Engineering a nanobody against a small bacterial protein

The target is a bacterial protein annotated as "Signal peptide prediction", possibly a single domain of it: MTHWRAIVRLLWASPCSAVGIVLAGVPLLAGGRARWSSGALEVTYRESEADCGRLARKLAFRGIVFGHVILAVTRSELLSIGPHERVHVRQYERWGPLFFFAYGASSIWQLLRGRSAYWDNHFEIEARARSAEACR

The starting binder is a nanobody, numbered sequentially like the target rather than by an antibody scheme: QVQLVESGGGLVQAGGSLRLSCTASGRPGSIYQMAWFRQAPGKEREFLATVSLSGGITYYMDSVKGRFTISRDKGKNTVYLQMDSLKPEDTAVYYCTALGKDGYYRFYWGQGTQVTVSS

Backbone model:
């Protein structure tokens, strides 16, 4: 049984997950939904872009992860970006609260080398490559 | 749409080396990032290594770090996987993947090349 390892990962990332839970209040108070799925809490505002106002539609292609909390504007977009965001969940499980600093350090390092803070960030390179597993 | 051509697979004895190559269609610089996966019979597909084509930044799984080296051909949409100290456990179909600069979130996949390591 490996349930205790899952508990340790949850506890290690829990300070980051707490941030995600607090921020989840915004979409949830606006009529959104939360669902626990495959080891992460998925929080969405609406089911699709058609159910969103103009501002929310502009944001619908964005997701963000804090620990084990995945925030997305729509459920339909979450299905598209989910594999990428779940790699970040695993990175939070590995790095815990240190992930914020590690991510920032990677972005700063790439900027100092004349590269993109986002595109060339080591954690984003990993997430893009590993998320291809879900596309076959 | 991006098309990928893998080559370099084959039969090799344990302890040997093999170099895989993969070229993605399109203009030089039209690909953000390329990666290698493998799939052994009866097992799930496994990520191995990736490289960004613009910056040459690499990431490896621990299982192959030190034995496998991913590299890119600067100015082309081509990557290589140098596989050293091969073991029978490395026997699998090896797949190349690419992320194009066309703004889609999907990866393009090659047909795969067989690598067989005999004792």
């Amino acid at each position: 049984m490996t349930h205790w390892r899952a508990i340790v990962r949850l506890l290690w990332a829990s300070p980051c997950s707490a941030v995600g839970i607090v921020l989840a209040g915004v979409p949830l108070l606006a009529g959104g939904r939360a669902r626990w799925s495959s080891g992460a809490l998925e929080v969405t505002y609406r089911e699709s872009e058609a159910d969103c106002g103009r501002l929310a539609r502009k944001l619908a292609f964005r997701g963000i992860v804090f620990g084990h909390v995945i925030l997305a504007v729509t459920r339909s977009e979450l299905l598209s970006i989910g594999p990428h965001e779940r790699v970040h969940v695993r990175q939070y499980e590995r790095w815990g609260p240190l992930f914020f600093f590690a991510y920032g350090a990677s972005s700063i390092w790439q900027l100092l080398r004349g590269r993109s803070a986002y595109w060339d960030n080591h954690f984003e390179i990993e997430a893009r490559a590993r998320s291809a597993e879900a596309c076959r | 749409q991006v098309q990928l051509v893998e080559s370099g697979g084959g039969l090799v004895q344990a302890g040997g080396s093999l170099r895989l190559s993969c070229t993605a269609s399109g203009r030089p610089g039209s690909i953000y990032q390329m990666a290698w996966f493998r799939q052994a019979p009866g097992k799930e597909r496994e990520f191995l290594a990736t490289v960004s084509l613009s910056g040459g930044i690499t990431y490896y799984m621990d299982s192959v770090k030190g034995r496998f080296t991913i590299s890119r051909d600067k100015g082309k949409n081509t990557v290589y996987l140098q596989m050293d100290s091969l073991k029978p456990e490395d026997t699998a179909v090896y797949y190349c993947t690419a992320l194009g600069k066309d703004g889609y979130y999907r990866f393009y996949w090659g047909q795969g090349t067989q690598v067989t390591v005999s004792s």

Every structure and every effect on binding described here comes from computation, not from experiment.

The first mutant changes S to K at position 54, in the binder's CDR2, where the serine only grazes the target's D120. Computationally, the binder carrying this substitution binds comparably to the starting design, which remains the parent (the best design so far). The lysine makes no lasting contact, although the binder's F47 now meets the target's E133. A positive charge near an aspartate might seem attractive, but a flexible side chain at the rim of an interface can easily stay in water instead.

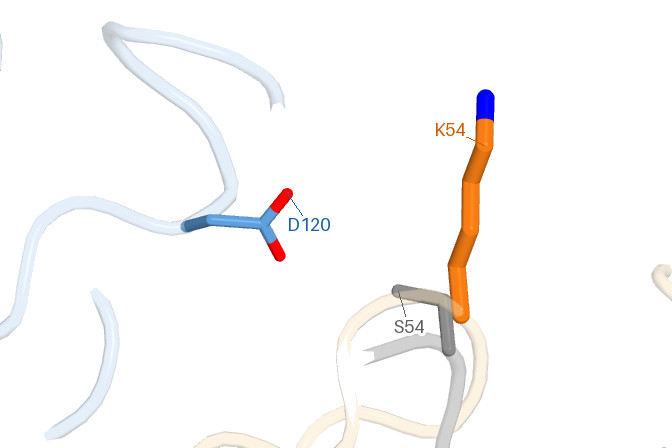
S to K at position 54 beside the target's D120, with the old side chain in gray, the new one in orange and target residues in blue. Dashes in these pictures mark polar contacts in a single prediction; a bond that most other predictions lack is treated as absent in the text.

The next mutant changes G to R at position 55, I to D at position 57 and L to R at position 99. In CDR2, G55 brushes the target's R115, and I57 nestles among its Q110, R115, H122 and I125. In CDR3, L99 lies against the target's R128. This variant looks like a far worse binder than the parent in the prediction, and it is dropped. It cannot be placed reliably on the target, so its contacts are unknown. Both new arginines may be repelled by target arginines, and the aspartate puts a charge where a hydrocarbon was sheltered, but these effects cannot be separated.

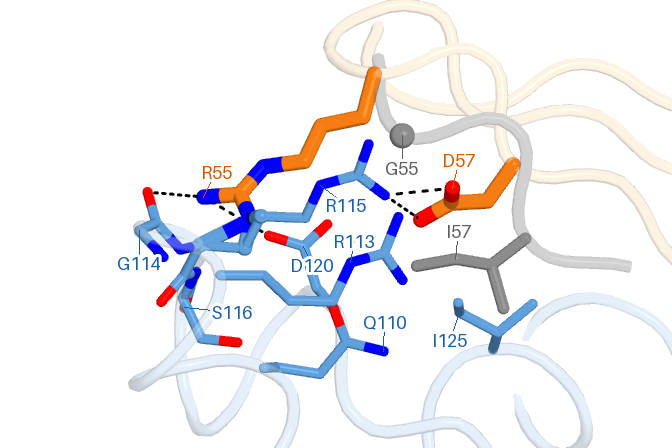
I to D at position 57 and G to R at position 55, with target residues including Q110, R115, D120 and I125.

In CDR1, a mutant changes Y to L at position 32 and A to G at position 35. Y32 rests on the target's loop residue W119, while A35 just reaches its A129. After these substitutions, the binder is predicted to hold the target more loosely than the parent does, so neither is kept. No dependable model of the complex emerges. Glycine may loosen the structure beneath the loop, or leucine may sit awkwardly against the tryptophan.

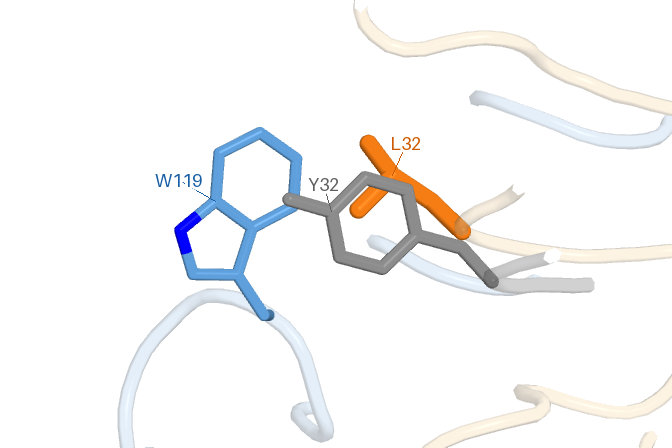
Y to L at position 32, with the target's W119.

A single substitution, I to N at position 57, replaces the side chain lodged among the target's Q110, R115, H122 and I125. Computationally, this mutant binds unfavorably compared with the parent and is set aside. Its position on the target is uncertain. Asparagine is near isoleucine in size, so the likely problem is polarity: an amide gives up bonds to water on burial and may find no replacements here.

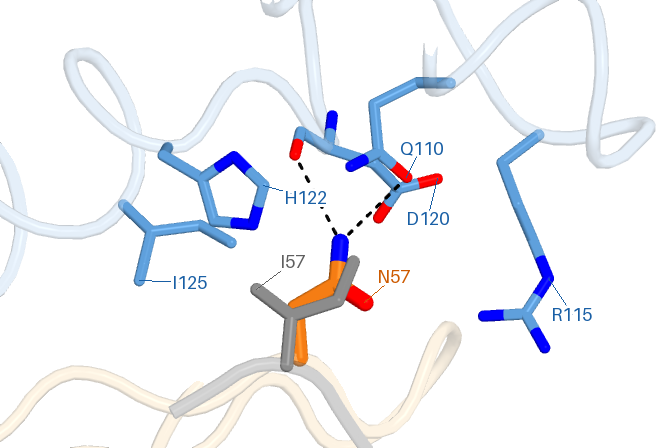
I to N at position 57, with the target's Q110, R115, D120, H122 and I125.

Another mutant changes T to E at position 50, Y to G at position 59 and F to I at position 107. In CDR2, T50 touches the target's A129, and Y59 leans on its E126 and hydrogen-bonds to it. In CDR3, F107 covers the target's R128 and A132. All of these target residues are helical. The modelled variant looks like a far worse binder than the parent and is discarded. With no trustworthy arrangement to inspect, a charge against an alanine, a deleted side chain and a lost ring are all plausible causes.

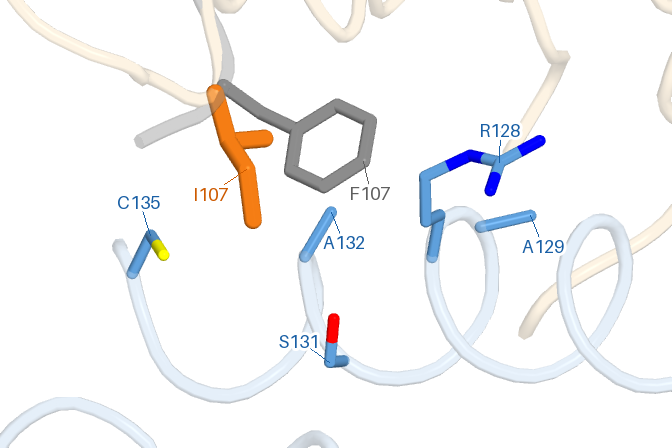
F to I at position 107, overlaid on the parent's pose, with target residues including R128, A132 and C135.

The following mutant changes Y to W at position 32 and Q to D at position 33, both in CDR1. Y32 contacts the target's W119, while Q33 lies against the target's I125 and hydrogen-bonds to both its backbone and R128. After these substitutions, the binder is expected to hold on about as tightly as the parent does, and the parent is retained. W32 keeps the contact with W119, and D33 forms a salt bridge with R128 but no longer reaches I125. The binder's F107 also gains the target's C135, while F47 loses R130. The salt bridge may merely repay the lost hydrogen bonds, though the tryptophan's share is unknown.

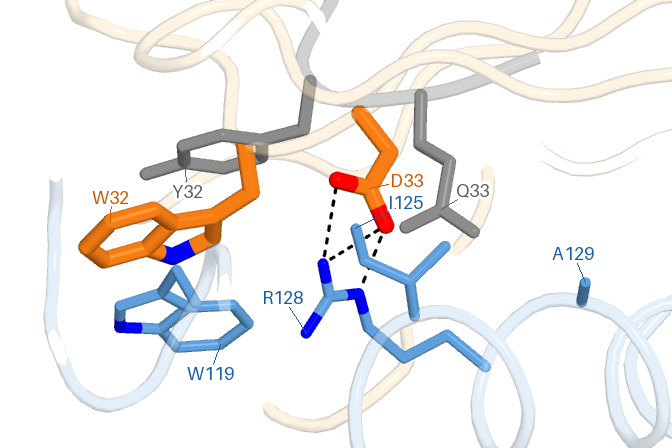
Q to D at position 33 and Y to W at position 32, with the target's W119, I125, R128 and A129.

Next comes I to Y at position 57, again in the niche formed by the target's Q110, R115, H122 and I125. Computationally, the tyrosine mutant binds unfavorably compared with the parent and is not kept. Its contacts cannot be assigned with confidence. The ring is probably too long for the space, and together with the asparagine result this suggests a site that selects for both compact shape and nonpolar character.

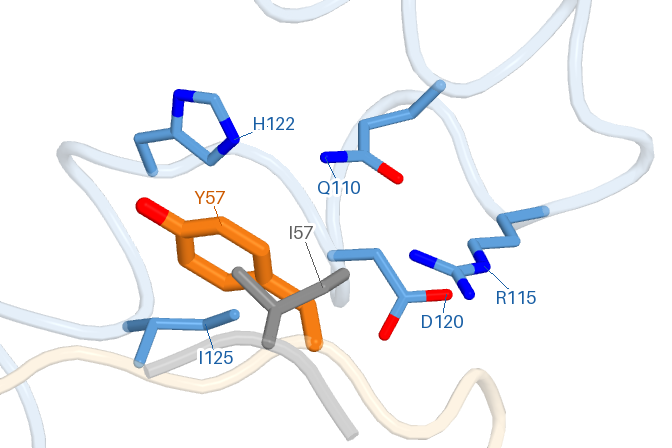
I to Y at position 57, with the target's Q110, R115, D120, H122 and I125.

The substitution S to Y at position 52 alters a CDR2 residue that sits against the target's I125. In the prediction, this variant looks like a far worse binder than the parent, which stays in place. No convincing complex is obtained. If a side chain as short as serine already reaches the helix, a tyrosine would probably collide with it and force the surfaces apart.

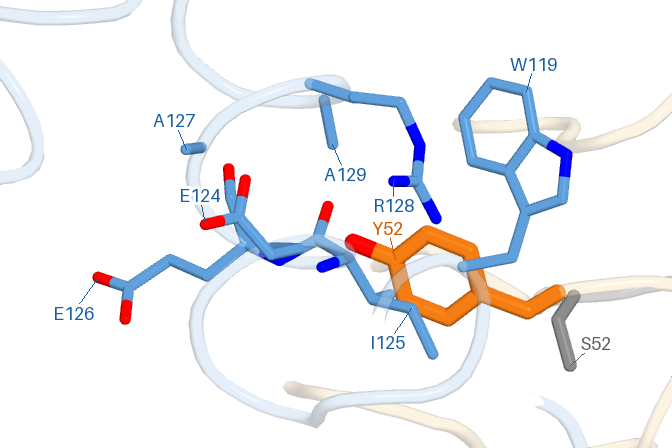
S to Y at position 52, overlaid on the parent's pose, with target residues including W119, I125 and R128.

A further mutant changes only F to L at position 107, replacing the ring that covers the target's R128 and A132. After this substitution, the binder is predicted to hold on more loosely than the parent does, and phenylalanine is retained. The binding geometry is unresolved. Because leucine is also hydrophobic, the loss suggests that the breadth and flatness of the ring matter on this part of the helix.

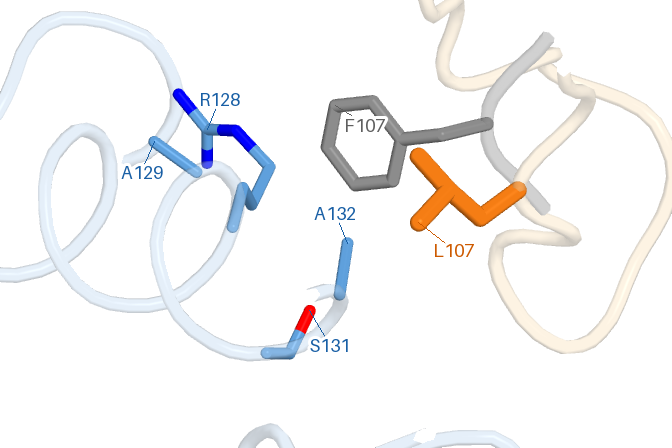
F to L at position 107, with the target's R128, A129, S131 and A132.

The next mutant changes Y to M at position 32, Q to E at position 33 and Y to R at position 59. The original residues engage the target's W119, its I125 and R128, and its E126, respectively. Computationally, this combination binds unfavorably compared with the parent and is abandoned. On paper E33 could pair with R128 and R59 with E126, but no reliable model supports either pairing. Charged groups must shed water to meet, and R59 might also be repelled by the target's R130. No single substitution can be blamed.

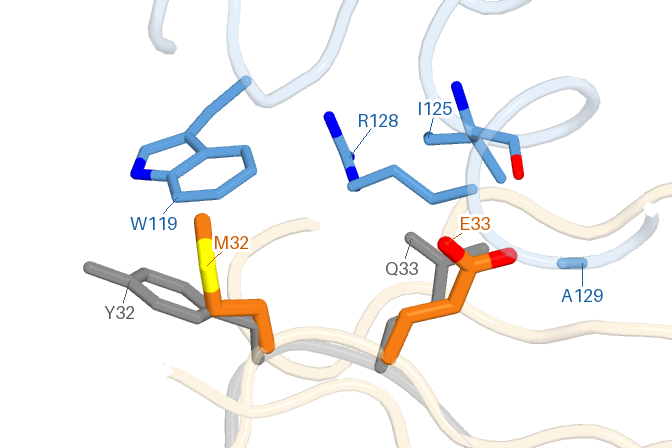
Q to E at position 33 and Y to M at position 32, overlaid on the parent's pose, with the target's W119, I125, R128 and A129.

Another mutant combines T to I at position 50, facing the target's A129, with F to L at position 107, over its R128 and A132. The computed variant looks like a worse binder than the parent and is not carried forward. Its placement is again doubtful. Leucine at 107 is already unfavorable alone, so this shows only that the more hydrophobic residue at 50 does not rescue it.

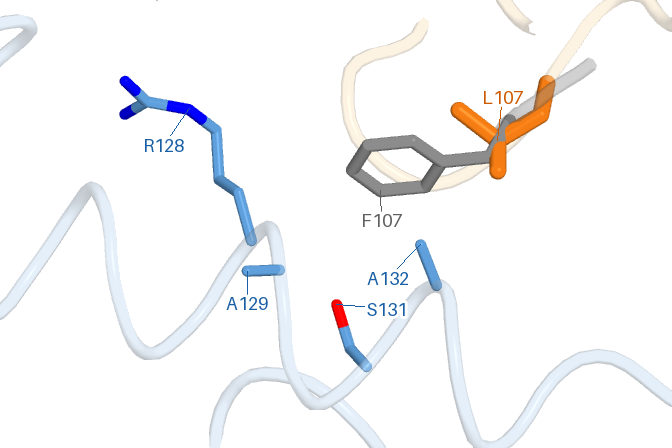
F to L at position 107 in the double mutant, with the target's R128, A129, S131 and A132.

The following mutant changes I to V at position 57 and L to W at position 99. I57 contacts the target's Q110, R115, H122 and I125, whereas L99 contacts only R128. After these substitutions, the binder is predicted to hold the target more tightly than the parent does, and this mutant becomes the new parent. V57 loses Q110 but keeps its other partners, and W99 spreads across R128, A129 and A132. The binder's F107 trades R128 for C135, and Y59 gains R130. Alanines leave a shallow hydrophobic patch on a helix that a broad indole can cover, making tryptophan a plausible source of the gain, although neither substitution is tested alone.

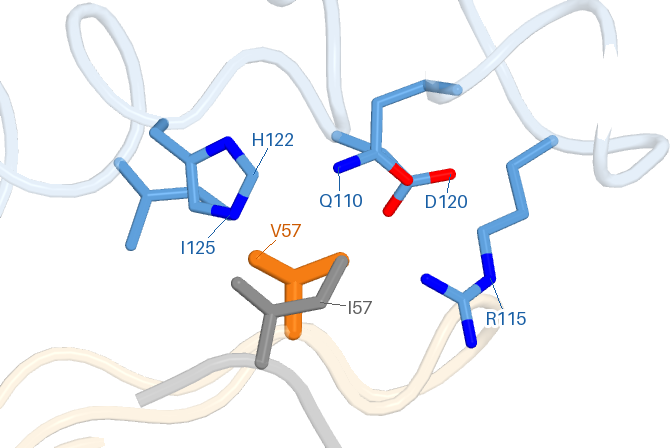
I to V at position 57, with the target's Q110, R115, D120, H122 and I125.

On this parent, a mutant changes G to N at position 55 and W to Y at position 99. The backbone of G55 now hydrogen-bonds to the target's R115, and W99 spans its R128, A129 and A132. Computationally, this mutant binds very unfavorably compared with the parent and is dropped. It yields no credible complex. Tyrosine may cover the alanines less well, and asparagine may disturb the CDR2 turn; either or both could be responsible.

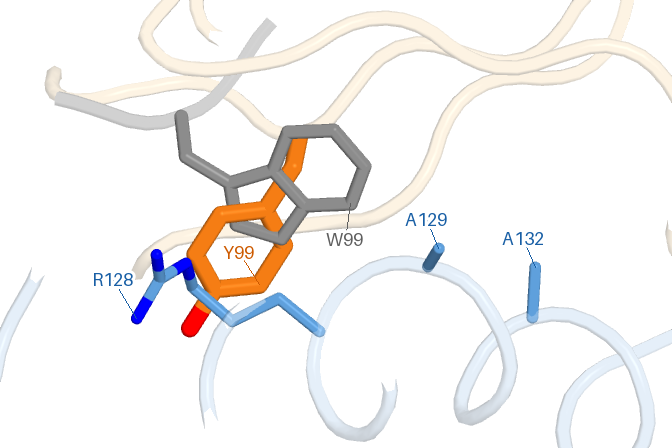
W to Y at position 99, with the target's R128, A129 and A132.

The substitution G to S at position 55 adds a small side chain to the residue whose backbone bonds to the target's R115. In the prediction, this variant looks like a far worse binder than the parent, so glycine stays. Yet S55 preserves the backbone bond, touches R115 and D120, and adds a hydrogen bond to D120, while only the contact of the binder's M61 with the target's R130 disappears. These contacts do not explain so large a loss. One possibility is that the turn needs backbone angles that glycine adopts most easily.

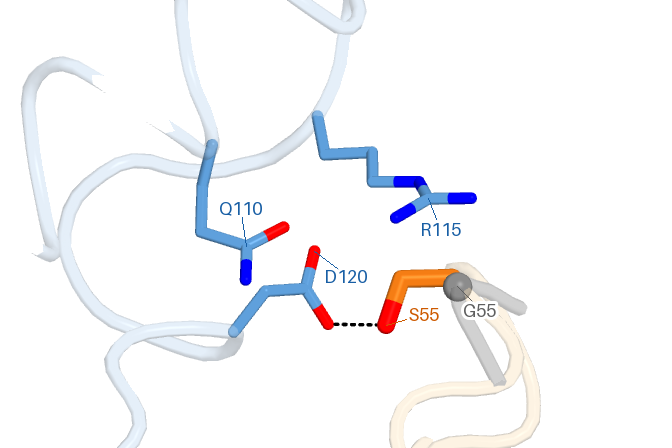
G to S at position 55, with the target's Q110, R115 and D120.

Another mutant changes G to S at position 55, V to T at position 57 and F to D at position 107. G55 bonds to the target's R115, V57 sits among its R115, H122 and I125, and F107 lies on its A132 and C135. After these substitutions, the binder is expected to hold on far more loosely than the parent does, and all are discarded. The complex cannot be modelled with any certainty. Serine at 55 could account for this alone, so the cost of polar groups at the two hydrophobic positions remains unclear.

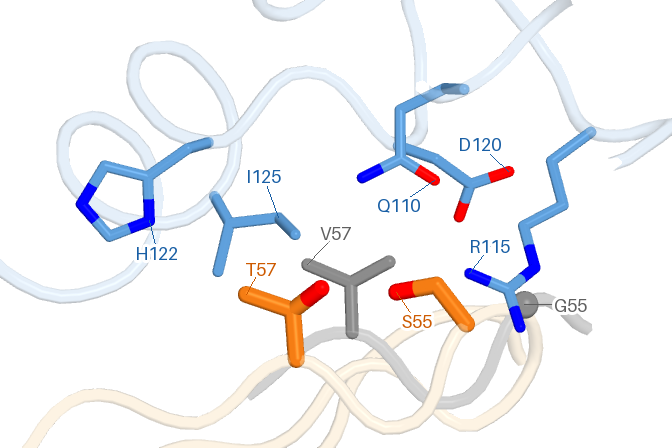
V to T at position 57 and G to S at position 55, with the target's Q110, R115, D120, H122 and I125.

The substitution Y to L at position 59 replaces a ring that touches the target's E126 and R130 and hydrogen-bonds to E126. Computationally, the leucine mutant binds favorably compared with the parent and takes its place. L59 keeps the contact with E126 but loses both the hydrogen bond and R130. Elsewhere, the binder's framework residue E44 forms a salt bridge with the target's R136. The tyrosine's hydrogen bond appears dispensable, and a smaller nonpolar side chain may let the binder settle better along the helix.

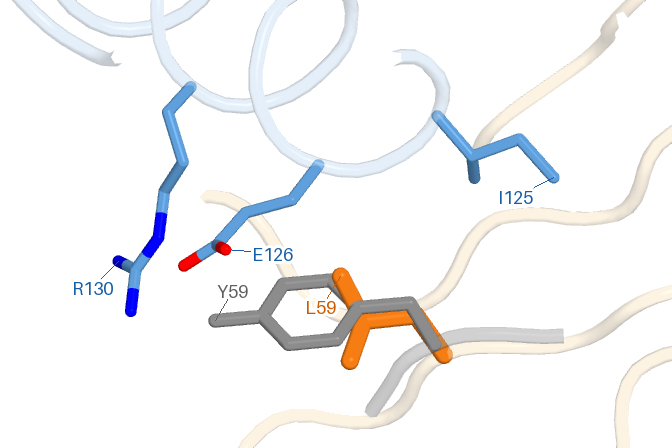
Y to L at position 59, with the target's I125, E126 and R130.

The next mutant changes G to W at position 55, where the backbone still bonds to the target's R115. The modelled variant looks like a far worse binder than the parent and is set aside. W55 lies against R115, but the backbone bond is gone. The binder's E44 also loses its packing against the target's R136, and its R45 comes close to that like charge. With both a small and a large replacement faring badly, the likely requirement is glycine itself.

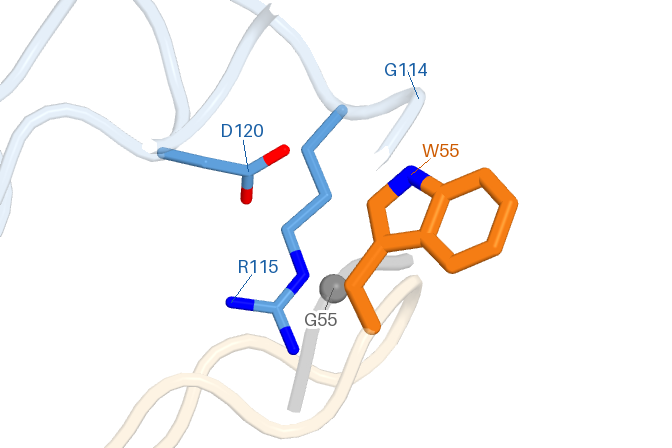
G to W at position 55, with the target's G114, R115 and D120.

A further mutant changes Y to A at position 32, S to T at position 52 and G to D at position 103. Y32 rests on the target's W119, S52 touches its I125 and by now hydrogen-bonds to D120, and G103, in CDR3, has no stable partner. After these substitutions, the binder is predicted to hold on more tightly than the parent does, and all three are kept. A32 still meets W119, T52 keeps the serine's interactions while fitting more closely against D120, and D103 makes no lasting contact. The binder's K101 now reaches W119, and its W109 reaches R136. Alanine may make room for CDR3, and threonine's methyl may fill a small gap, but the credit cannot be divided.

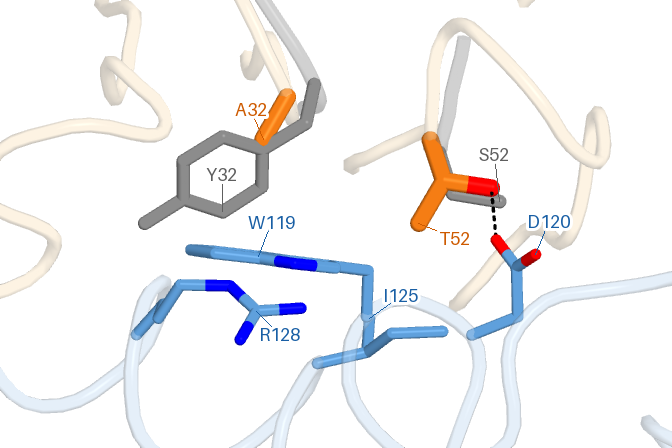
S to T at position 52 and Y to A at position 32, with the target's W119, D120, I125 and R128.

This mutant is the best design overall, carrying A32, T52, V57, L59, W99 and D103. It is predicted to bind far better than the starting design, though its modelled interface is only moderately certain.

Its sequence is: QVQLVESGGGLVQAGGSLRLSCTASGRPGSIAQMAWFRQAPGKEREFLATVTLSGGVTLYMDSVKGRFTISRDKGKNTVYLQMDSLKPEDTAVYYCTAWGKDDYYRFYWGQGTQVTVSS

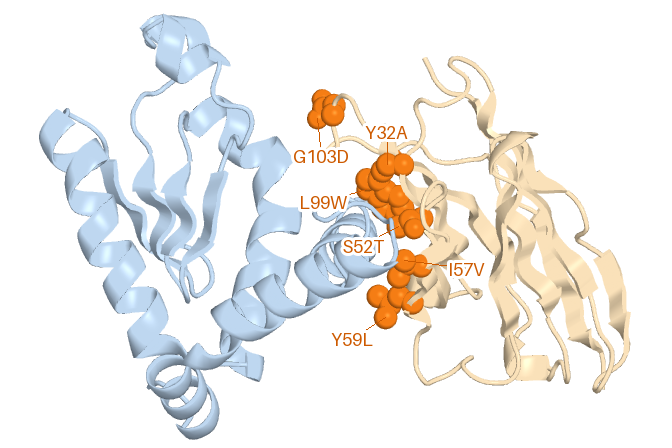
The final complex, with the target in pale blue, the binder in pale orange and the side chains that differ from the start as orange spheres.

The predictions favor a binder that covers the target's helical face from I125 to E133 with well-fitted, largely nonpolar side chains. The binder's W99 and F107 supply broad rings over the target's R128, A129, A132 and C135, and leucine suits position 59, against E126. The framework residues F37, F47, M61 and W109 extend this cover, while Y104 and Y105 reach the target's H84 and its neighbors, although none of these six is varied.

Near the target's R115, D120 and I125, the predictions favor small residues: glycine at 55, serine or threonine at 52, and valine or isoleucine at 57. Glutamine at 33 supplies hydrogen bonds to I125 and R128, and position 32 need not be aromatic. They disfavor a side chain at 55, a bulky ring at 52 or 57, a polar residue at 57 and loss of the ring at 107. Charges placed opposite the target's charged residues bring no predicted gain in these mutants, so fit appears the better guide.